Mutating an antibody Fv against rice protein IN2-1 homolog B

The target is the GST N-terminal domain of protein IN2-1 homolog B from Oryza sativa subsp. indica. The site spans helices and their neighbouring loops, mixing charged and hydrophobic side chains.

Target sequence: GTTRLYVAYHCPYAQRAWIARNYKGLQDKIKIVAIDLADRPAWYKEKVYPENKVPSLEHNNQVKGESLDLVKYIDTNFEGPA

Starting Fv: VH: QVQLQESGAEVMKPGASVKISCKATGYDFKYAIIEWVKQRPGHGLEWIGEIFTYYNVPYYNEKFKGKATFTADTSSNTAYMQLSSLTSEDSAVYYCARDGGYDGYWGQGTTLTVSS VL: DIELTQSPATLSVTPGDSVSLSCRASQSVSDYLHWYQQKSHESPRLLIKYATTLESGIPSRFSGSGSGTDFTLSINSVETEDFGMYFCQQGDEYPLTFGGGTKLEIK

In silico complex, binder last:
């Protein structure tokens, strides 16, 4: 399945996971999906991430949150520079 | 048991530079964000910026660019903030802290006094 | 920069009173707002994250509410250890900013 990192473009917390993705060269493997935090779509909470926060990472049909936990997850579960 | 231990109080002359350290124990410093915050009486809390320790990537509040420089040493679990060209306006308590969206632990603070 | 305005600046109460502290943002910060307590001669302590989530180890008499631009920290039945300063902080966009604080003091 498609690996997706859900973000808001201005959000400092989402930027952390985005930086980890880019430093590992994962731009082709982890797609960015932008969420408007001021007007979050209902499908995000209902179908993706019940906590309704960014960032979240959808990988292997599971969704994980918490920005710094995602940094560690990306570093350890994907190939690329450590 | 997460702990952030800052270096001791400093008394400095105008024009000097100072380096404040923030040593982390009890958590994974490799993937950390360390925030730096200034507190002066009557001015509240001011965010200086943060550093993403693993990639050694700082982000500065524009107000403090040129004043503050952040570095991190993951081998010693220590973050540093250097303040340059000190003036009396730099006299304050300086905190390092972990991100409030995560667990929000703060160091004990480092008092800096800049006097002529 | 997002400005956070806290009111009142000072709140004088008797232990046992229930109180509400206000934080208003100059633009929407969604629910990316955190509350800290700072007692005299201590560093700040995180109380509430993401507007409503009580941090582990914080007494349940503290609660947070609000989203967007208007936020409230409530303390049910203030205890003597609760006197001190309270700050809000937004995490919605850089630069991160803090409110000016509310001093909770004994009447």

Structures and outcomes are all computed, not measured, with each mutant judged by how a structure prediction model scores its interface. Numbering is sequential along each chain. Antibody residues are marked heavy-chain or light-chain, and unmarked residues are the target's.

The first mutant takes heavy-chain Glu50 to Asp and light-chain Ser30 to Asp. The glutamate pairs with Arg16, and the serine rests on Leu37. By the score, it is inferior to the start. Light-chain Asp30 pairs with Arg40, but heavy-chain Asp50 seems too short to reach Arg16, and salt bridges from heavy-chain Asp28 and Glu35 and light-chain Asp31 also disappear.

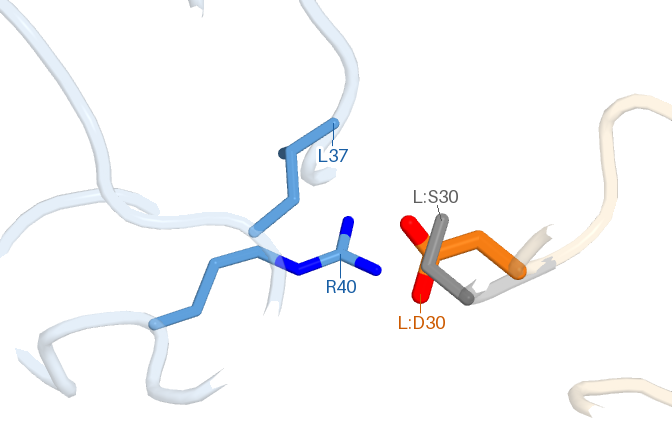
Light-chain Ser30 to Asp near Leu37 and Arg40, with the old side chain gray, the new one orange and target residues blue. These views use one predicted model apiece and draw its polar contacts as dashes; the text counts only contacts that most of the models share.

Next come heavy-chain Phe52 to Leu and light-chain Tyr94 to His. The phenylalanine lies against Arg16, Ile19 and Val71, the tyrosine against Pro12. The score is essentially unchanged, so the start stays the running best. Leucine keeps Ile19 and Val71 while histidine keeps Pro12, which probably preserves enough packing.

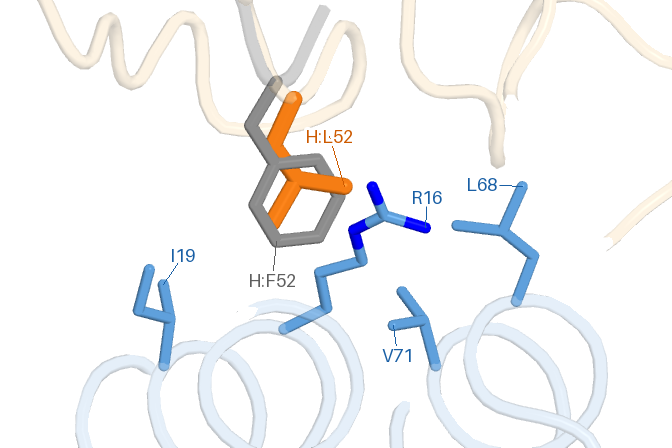
Heavy-chain Phe52 to Leu, with Arg16, Ile19, Leu68 and Val71.

Heavy-chain Asp99 to Pro is paired with light-chain Tyr50 to Arg. The aspartate touches Tyr13 and salt-bridges Arg16, while the tyrosine contacts Tyr13 and Lys53. This mutant is less likely to bind, by the model. Proline only grazes Arg16 and the new arginine sits near Lys53, so lost attraction and added repulsion may both contribute.

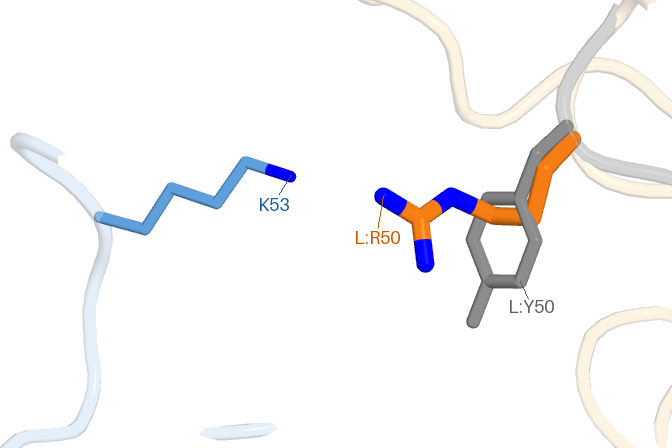
Light-chain Tyr50 to Arg beside Lys53, with the old binder overlaid on the new pose.

Another mutant combines light-chain Tyr32 to Thr with light-chain Leu96 to Phe. The tyrosine covers Cys11, Tyr13 and Leu37 and hydrogen-bonds to the Val54 backbone, whereas the leucine just brushes Pro12. The score rates it inferior. Phenylalanine settles on Pro12, but threonine keeps only Tyr13, apparently too small to span this patch.

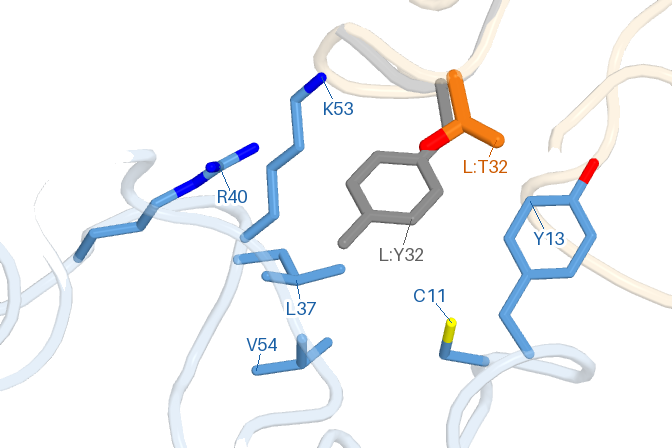
Light-chain Tyr32 to Thr, with Cys11, Tyr13, Leu37 and Val54.

Heavy-chain Tyr31 to Ala goes with light-chain Tyr50 to Leu. The first ring lies along Val71, Lys72 and Asp75, hydrogen-bonding to the last, and the second meets Tyr13 and Lys53. The model finds binding far less likely and cannot place the antibody reliably. Removing a ring from each chain plausibly costs too much contact surface.

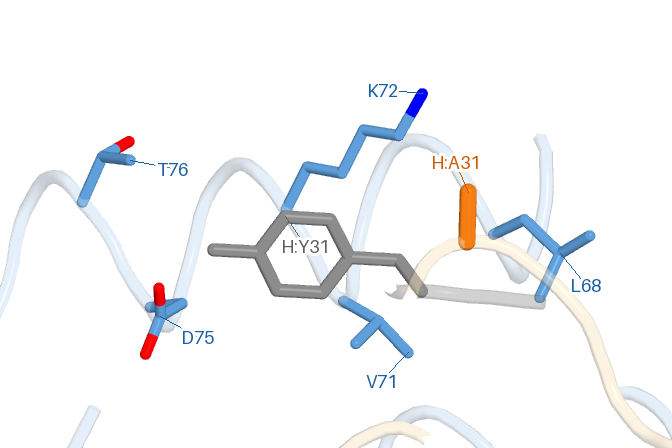
Heavy-chain Tyr31 to Ala, with Val71, Lys72 and Asp75.

Then there are light-chain Ser30 to Val, at the Leu37 contact, and light-chain Asp92 to Glu, which skims His10, Cys11, Pro12 and Leu37. The pair is inferior by the score. Both positions keep their partners and heavy-chain Asp99 gains a hydrogen bond to Tyr13, so the contacts don't explain the drop.

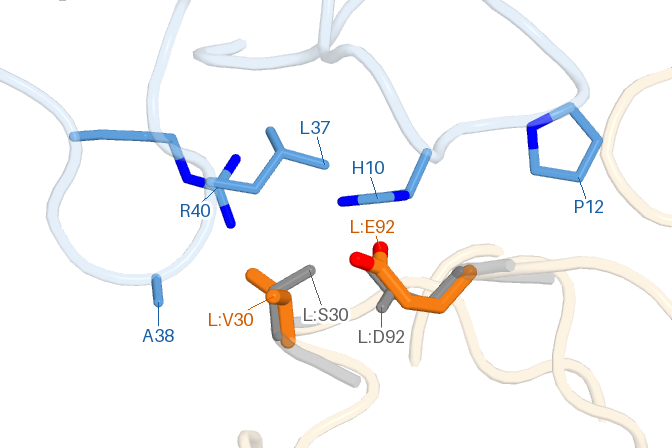
Light-chain Asp92 to Glu and Ser30 to Val, with His10, Pro12 and Leu37.

Heavy-chain Asp99 to Asn and light-chain Asp31 to Gly alter the acids that pair, respectively, with Arg16 and with Arg40 and Lys53. By the model, this mutant is much less likely to bind, and no dependable pose emerges. Asparagine keeps roughly the shape of aspartate and glycine keeps none, but both lose the charge this basic surface probably needs.

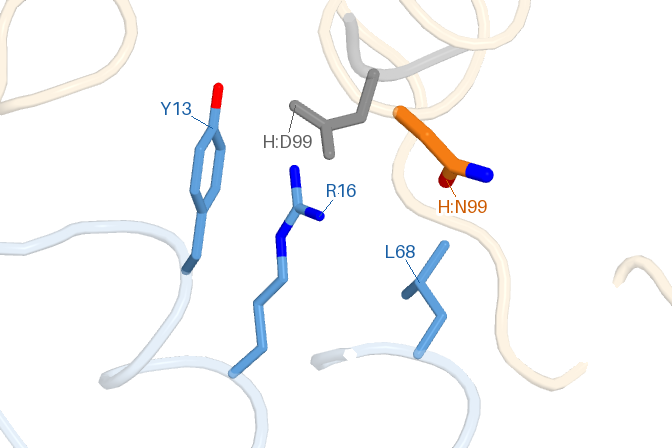
Heavy-chain Asp99 to Asn, with Tyr13, Arg16 and Leu68.

The following mutant carries heavy-chain Tyr31 to Phe, heavy-chain Tyr55 to His and light-chain Tyr50 to Glu. These tyrosines contact, in turn, Val71, Lys72 and Asp75; Ile19, Ala20 and Tyr23; and Tyr13 and Lys53. It is superior by the score and becomes the running best. Phenylalanine keeps the packing without the hydrogen bond, histidine hydrogen-bonds to Tyr23 and the Ala82 backbone, and glutamate pairs with Lys53. The new polar links may outweigh the lost bridges from heavy-chain Glu35 and Glu50 to Arg16.

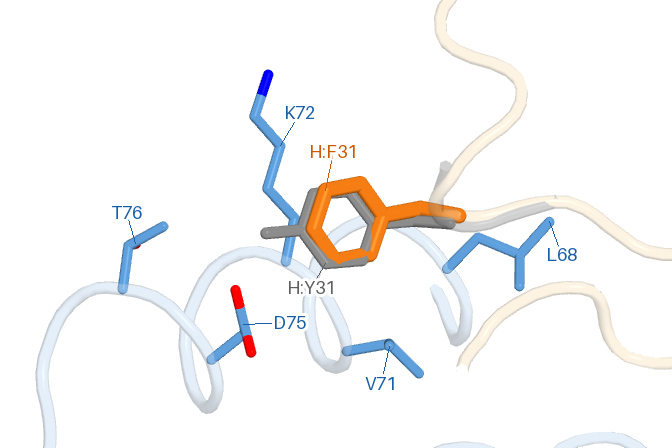
Heavy-chain Tyr31 to Phe, with Val71, Lys72 and Asp75.

On that background come heavy-chain Phe52 to Val, at the contact with Arg16, Ile19 and Val71, and light-chain Leu96 to Ile, at the fringe of Pro12. The result is far inferior by the score, with no trustworthy pose. Valine may be too short for a spot where leucine sufficed, though the isoleucine could share the blame.

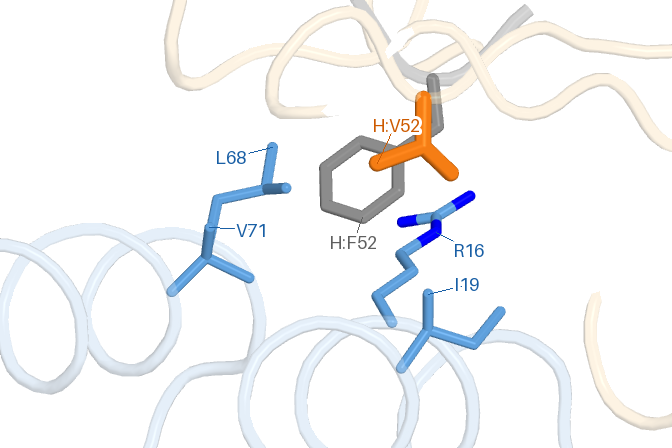
Heavy-chain Phe52 to Val, with Arg16, Ile19 and Val71.

Heavy-chain Phe31 to Tyr and light-chain Glu50 to Tyr restore starting residues. The phenylalanine sits on Val71, Lys72 and Asp75, and the glutamate pairs with Lys53. Binding is more likely by the model, making this the running best. The Asp75 hydrogen bond and the packing on Tyr13 and Lys53 return, and light-chain Tyr32 regains Cys11 and the Val54 backbone. Heavy-chain His55 is now the only difference from the start, so it earns credit for the net gain.

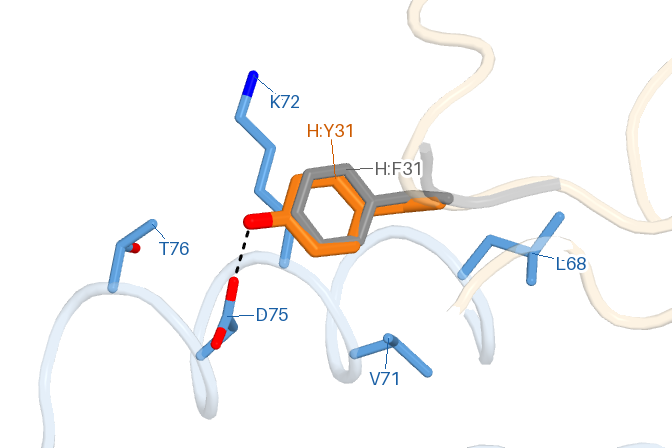
Heavy-chain Phe31 to Tyr, with Val71, Lys72 and Asp75.

Heavy-chain Asp28 to Thr is tried with light-chain Asp92 to Leu. The former acid bridges to Lys72, and the latter lightly touches His10, Cys11, Pro12 and Leu37. The score marks this mutant as far inferior. Threonine holds no lasting contact, and leucine takes Leu37 while light-chain Ser30 loses it. The missing salt bridge is a plausible cause, along with heavy-chain His55 losing its bond to Ala82.

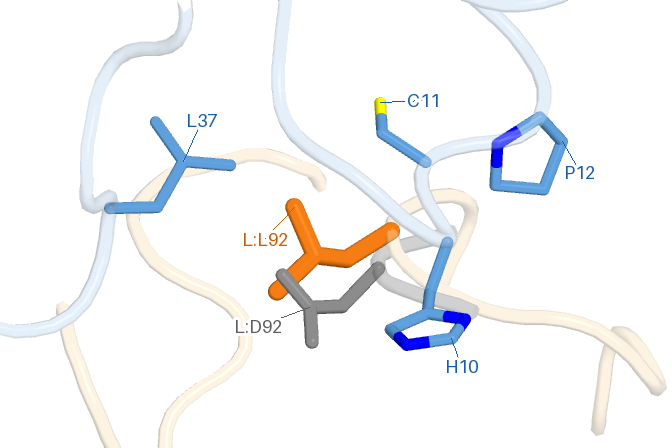
Light-chain Asp92 to Leu, with His10, Cys11, Pro12 and Leu37.

Next are heavy-chain Gly101 to Glu and light-chain Gly91 to Ala. Both glycines hardly meet Tyr13, with the first also near Glu66 and the second near Pro12. This mutant is superior by the score and takes over as the running best. Glutamate bridges to Arg16 and hydrogen-bonds to Ser67 and, through its backbone, Tyr13, while alanine packs against Tyr13. Together they seem to fill unused space, outweighing the like charge of nearby Glu66.

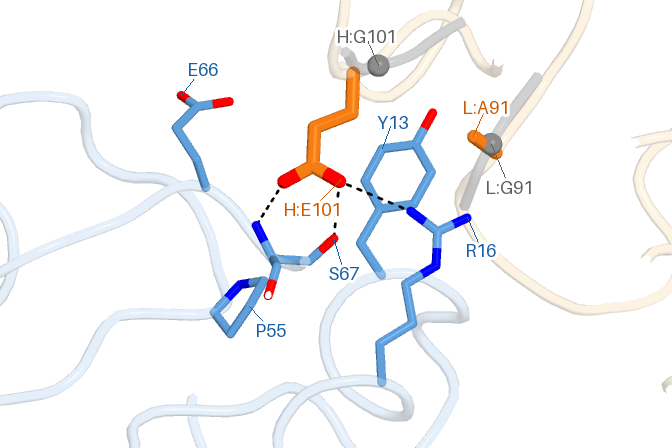
Heavy-chain Gly101 to Glu and light-chain Gly91 to Ala, with Tyr13, Arg16, Glu66 and Ser67.

Heavy-chain Tyr102 to Trp accompanies light-chain Tyr32 to Arg. The first tyrosine contacts Glu66 and Leu68 and hydrogen-bonds to the backbone of Leu68 and Asp69. The second spans Cys11, Tyr13, Leu37, Lys53 and Val54. The model makes this mutant less likely to bind. Tryptophan keeps only Leu68, and arginine only Tyr13 and the Val54 bond, suggesting that tyrosine's ring and hydroxyl suit these spots better.

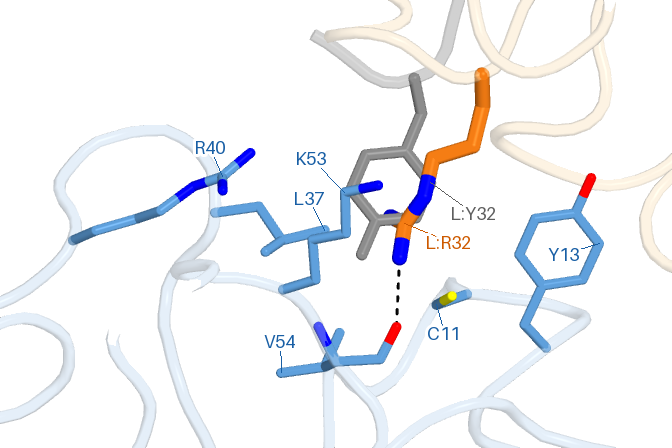
Light-chain Tyr32 to Arg, with Cys11, Tyr13, Leu37, Lys53 and Val54.

Heavy-chain Tyr31 to Ile, Ile33 to Gln and Val57 to Tyr arrive together. The old residues contact, in order, Val71, Lys72 and Asp75; Arg16 and Leu68; and Tyr23. By the score, the mutant is greatly inferior. Isoleucine retains just Lys72, glutamine just Arg16, and the new tyrosine finds no stable partner. Reduced packing over Leu68 and Val71 probably matters.

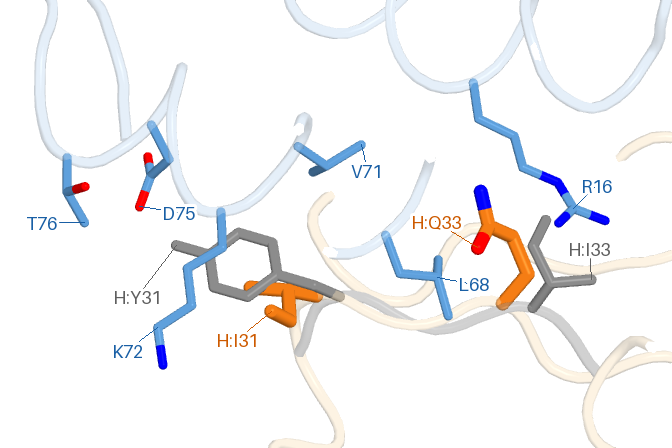
Heavy-chain Tyr31 to Ile and Ile33 to Gln, with Arg16, Leu68, Val71, Lys72 and Asp75.

Heavy-chain His55 to Met is combined with heavy-chain Glu101 to Arg. The histidine engages Tyr23 and the Ala82 backbone, and the glutamate Tyr13, Arg16, Glu66 and Ser67. Binding becomes far less likely, by the model. Methionine keeps Tyr23 but loses the hydrogen bond, and arginine merely grazes Glu66. Reversing the charge beside Arg16 probably dismantles that polar network.

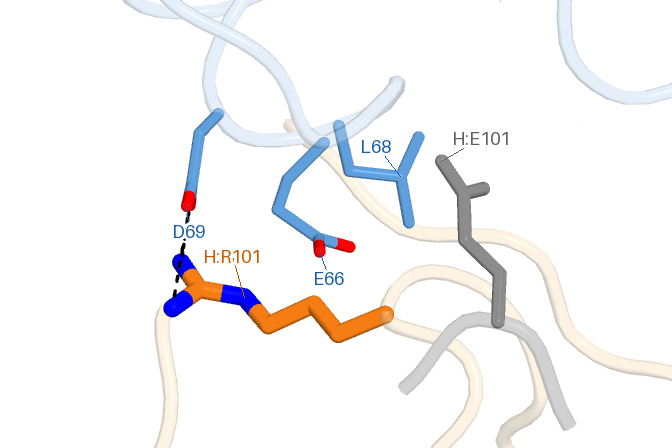
Heavy-chain Glu101 to Arg near Glu66, Leu68 and Asp69, with the old binder overlaid on the new pose.

The overall best carries heavy-chain Tyr55 to His, heavy-chain Gly101 to Glu and light-chain Gly91 to Ala. It is far superior to the start by the score, and its predicted interface is confident.

Final Fv: VH: QVQLQESGAEVMKPGASVKISCKATGYDFKYAIIEWVKQRPGHGLEWIGEIFTYHNVPYYNEKFKGKATFTADTSSNTAYMQLSSLTSEDSAVYYCARDGEYDGYWGQGTTLTVSS VL: DIELTQSPATLSVTPGDSVSLSCRASQSVSDYLHWYQQKSHESPRLLIKYATTLESGIPSRFSGSGSGTDFTLSINSVETEDFGMYFCQQADEYPLTFGGGTKLEIK

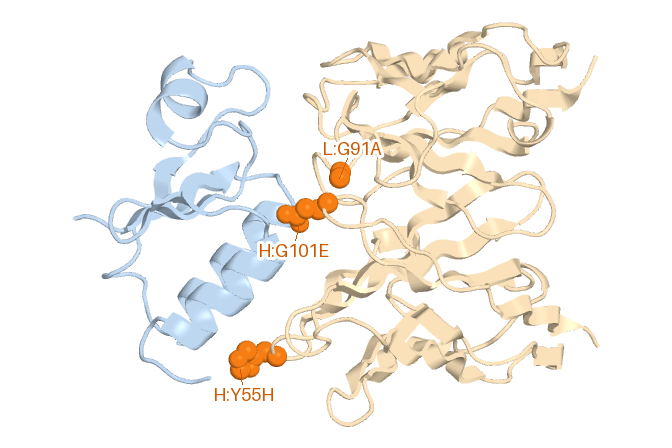
The final complex, with the target pale blue, the binder pale orange and side chains that differ from the start as orange spheres.

The predictions favor acids facing this target's basic residues: heavy-chain Glu35, Glu50, Asp99 and Glu101 around Arg16, heavy-chain Asp28 at Lys72, and light-chain Asp31 at Arg40 and Lys53. They favor tyrosines at heavy-chain 31 and 102 and light-chain 32 and 50, where broad packing often comes with a hydrogen bond. Heavy-chain 33 and 52 suit sizeable hydrophobic residues, heavy-chain 55 a histidine reaching Tyr23 and Ala82, and light-chain 91 an alanine against Tyr13. Since the mutations came in groups, most individual preferences are inferences. The predictions disfavor neutralizing those acids, putting arginine near Arg16 or Lys53, and shrinking the tyrosines that cover the site.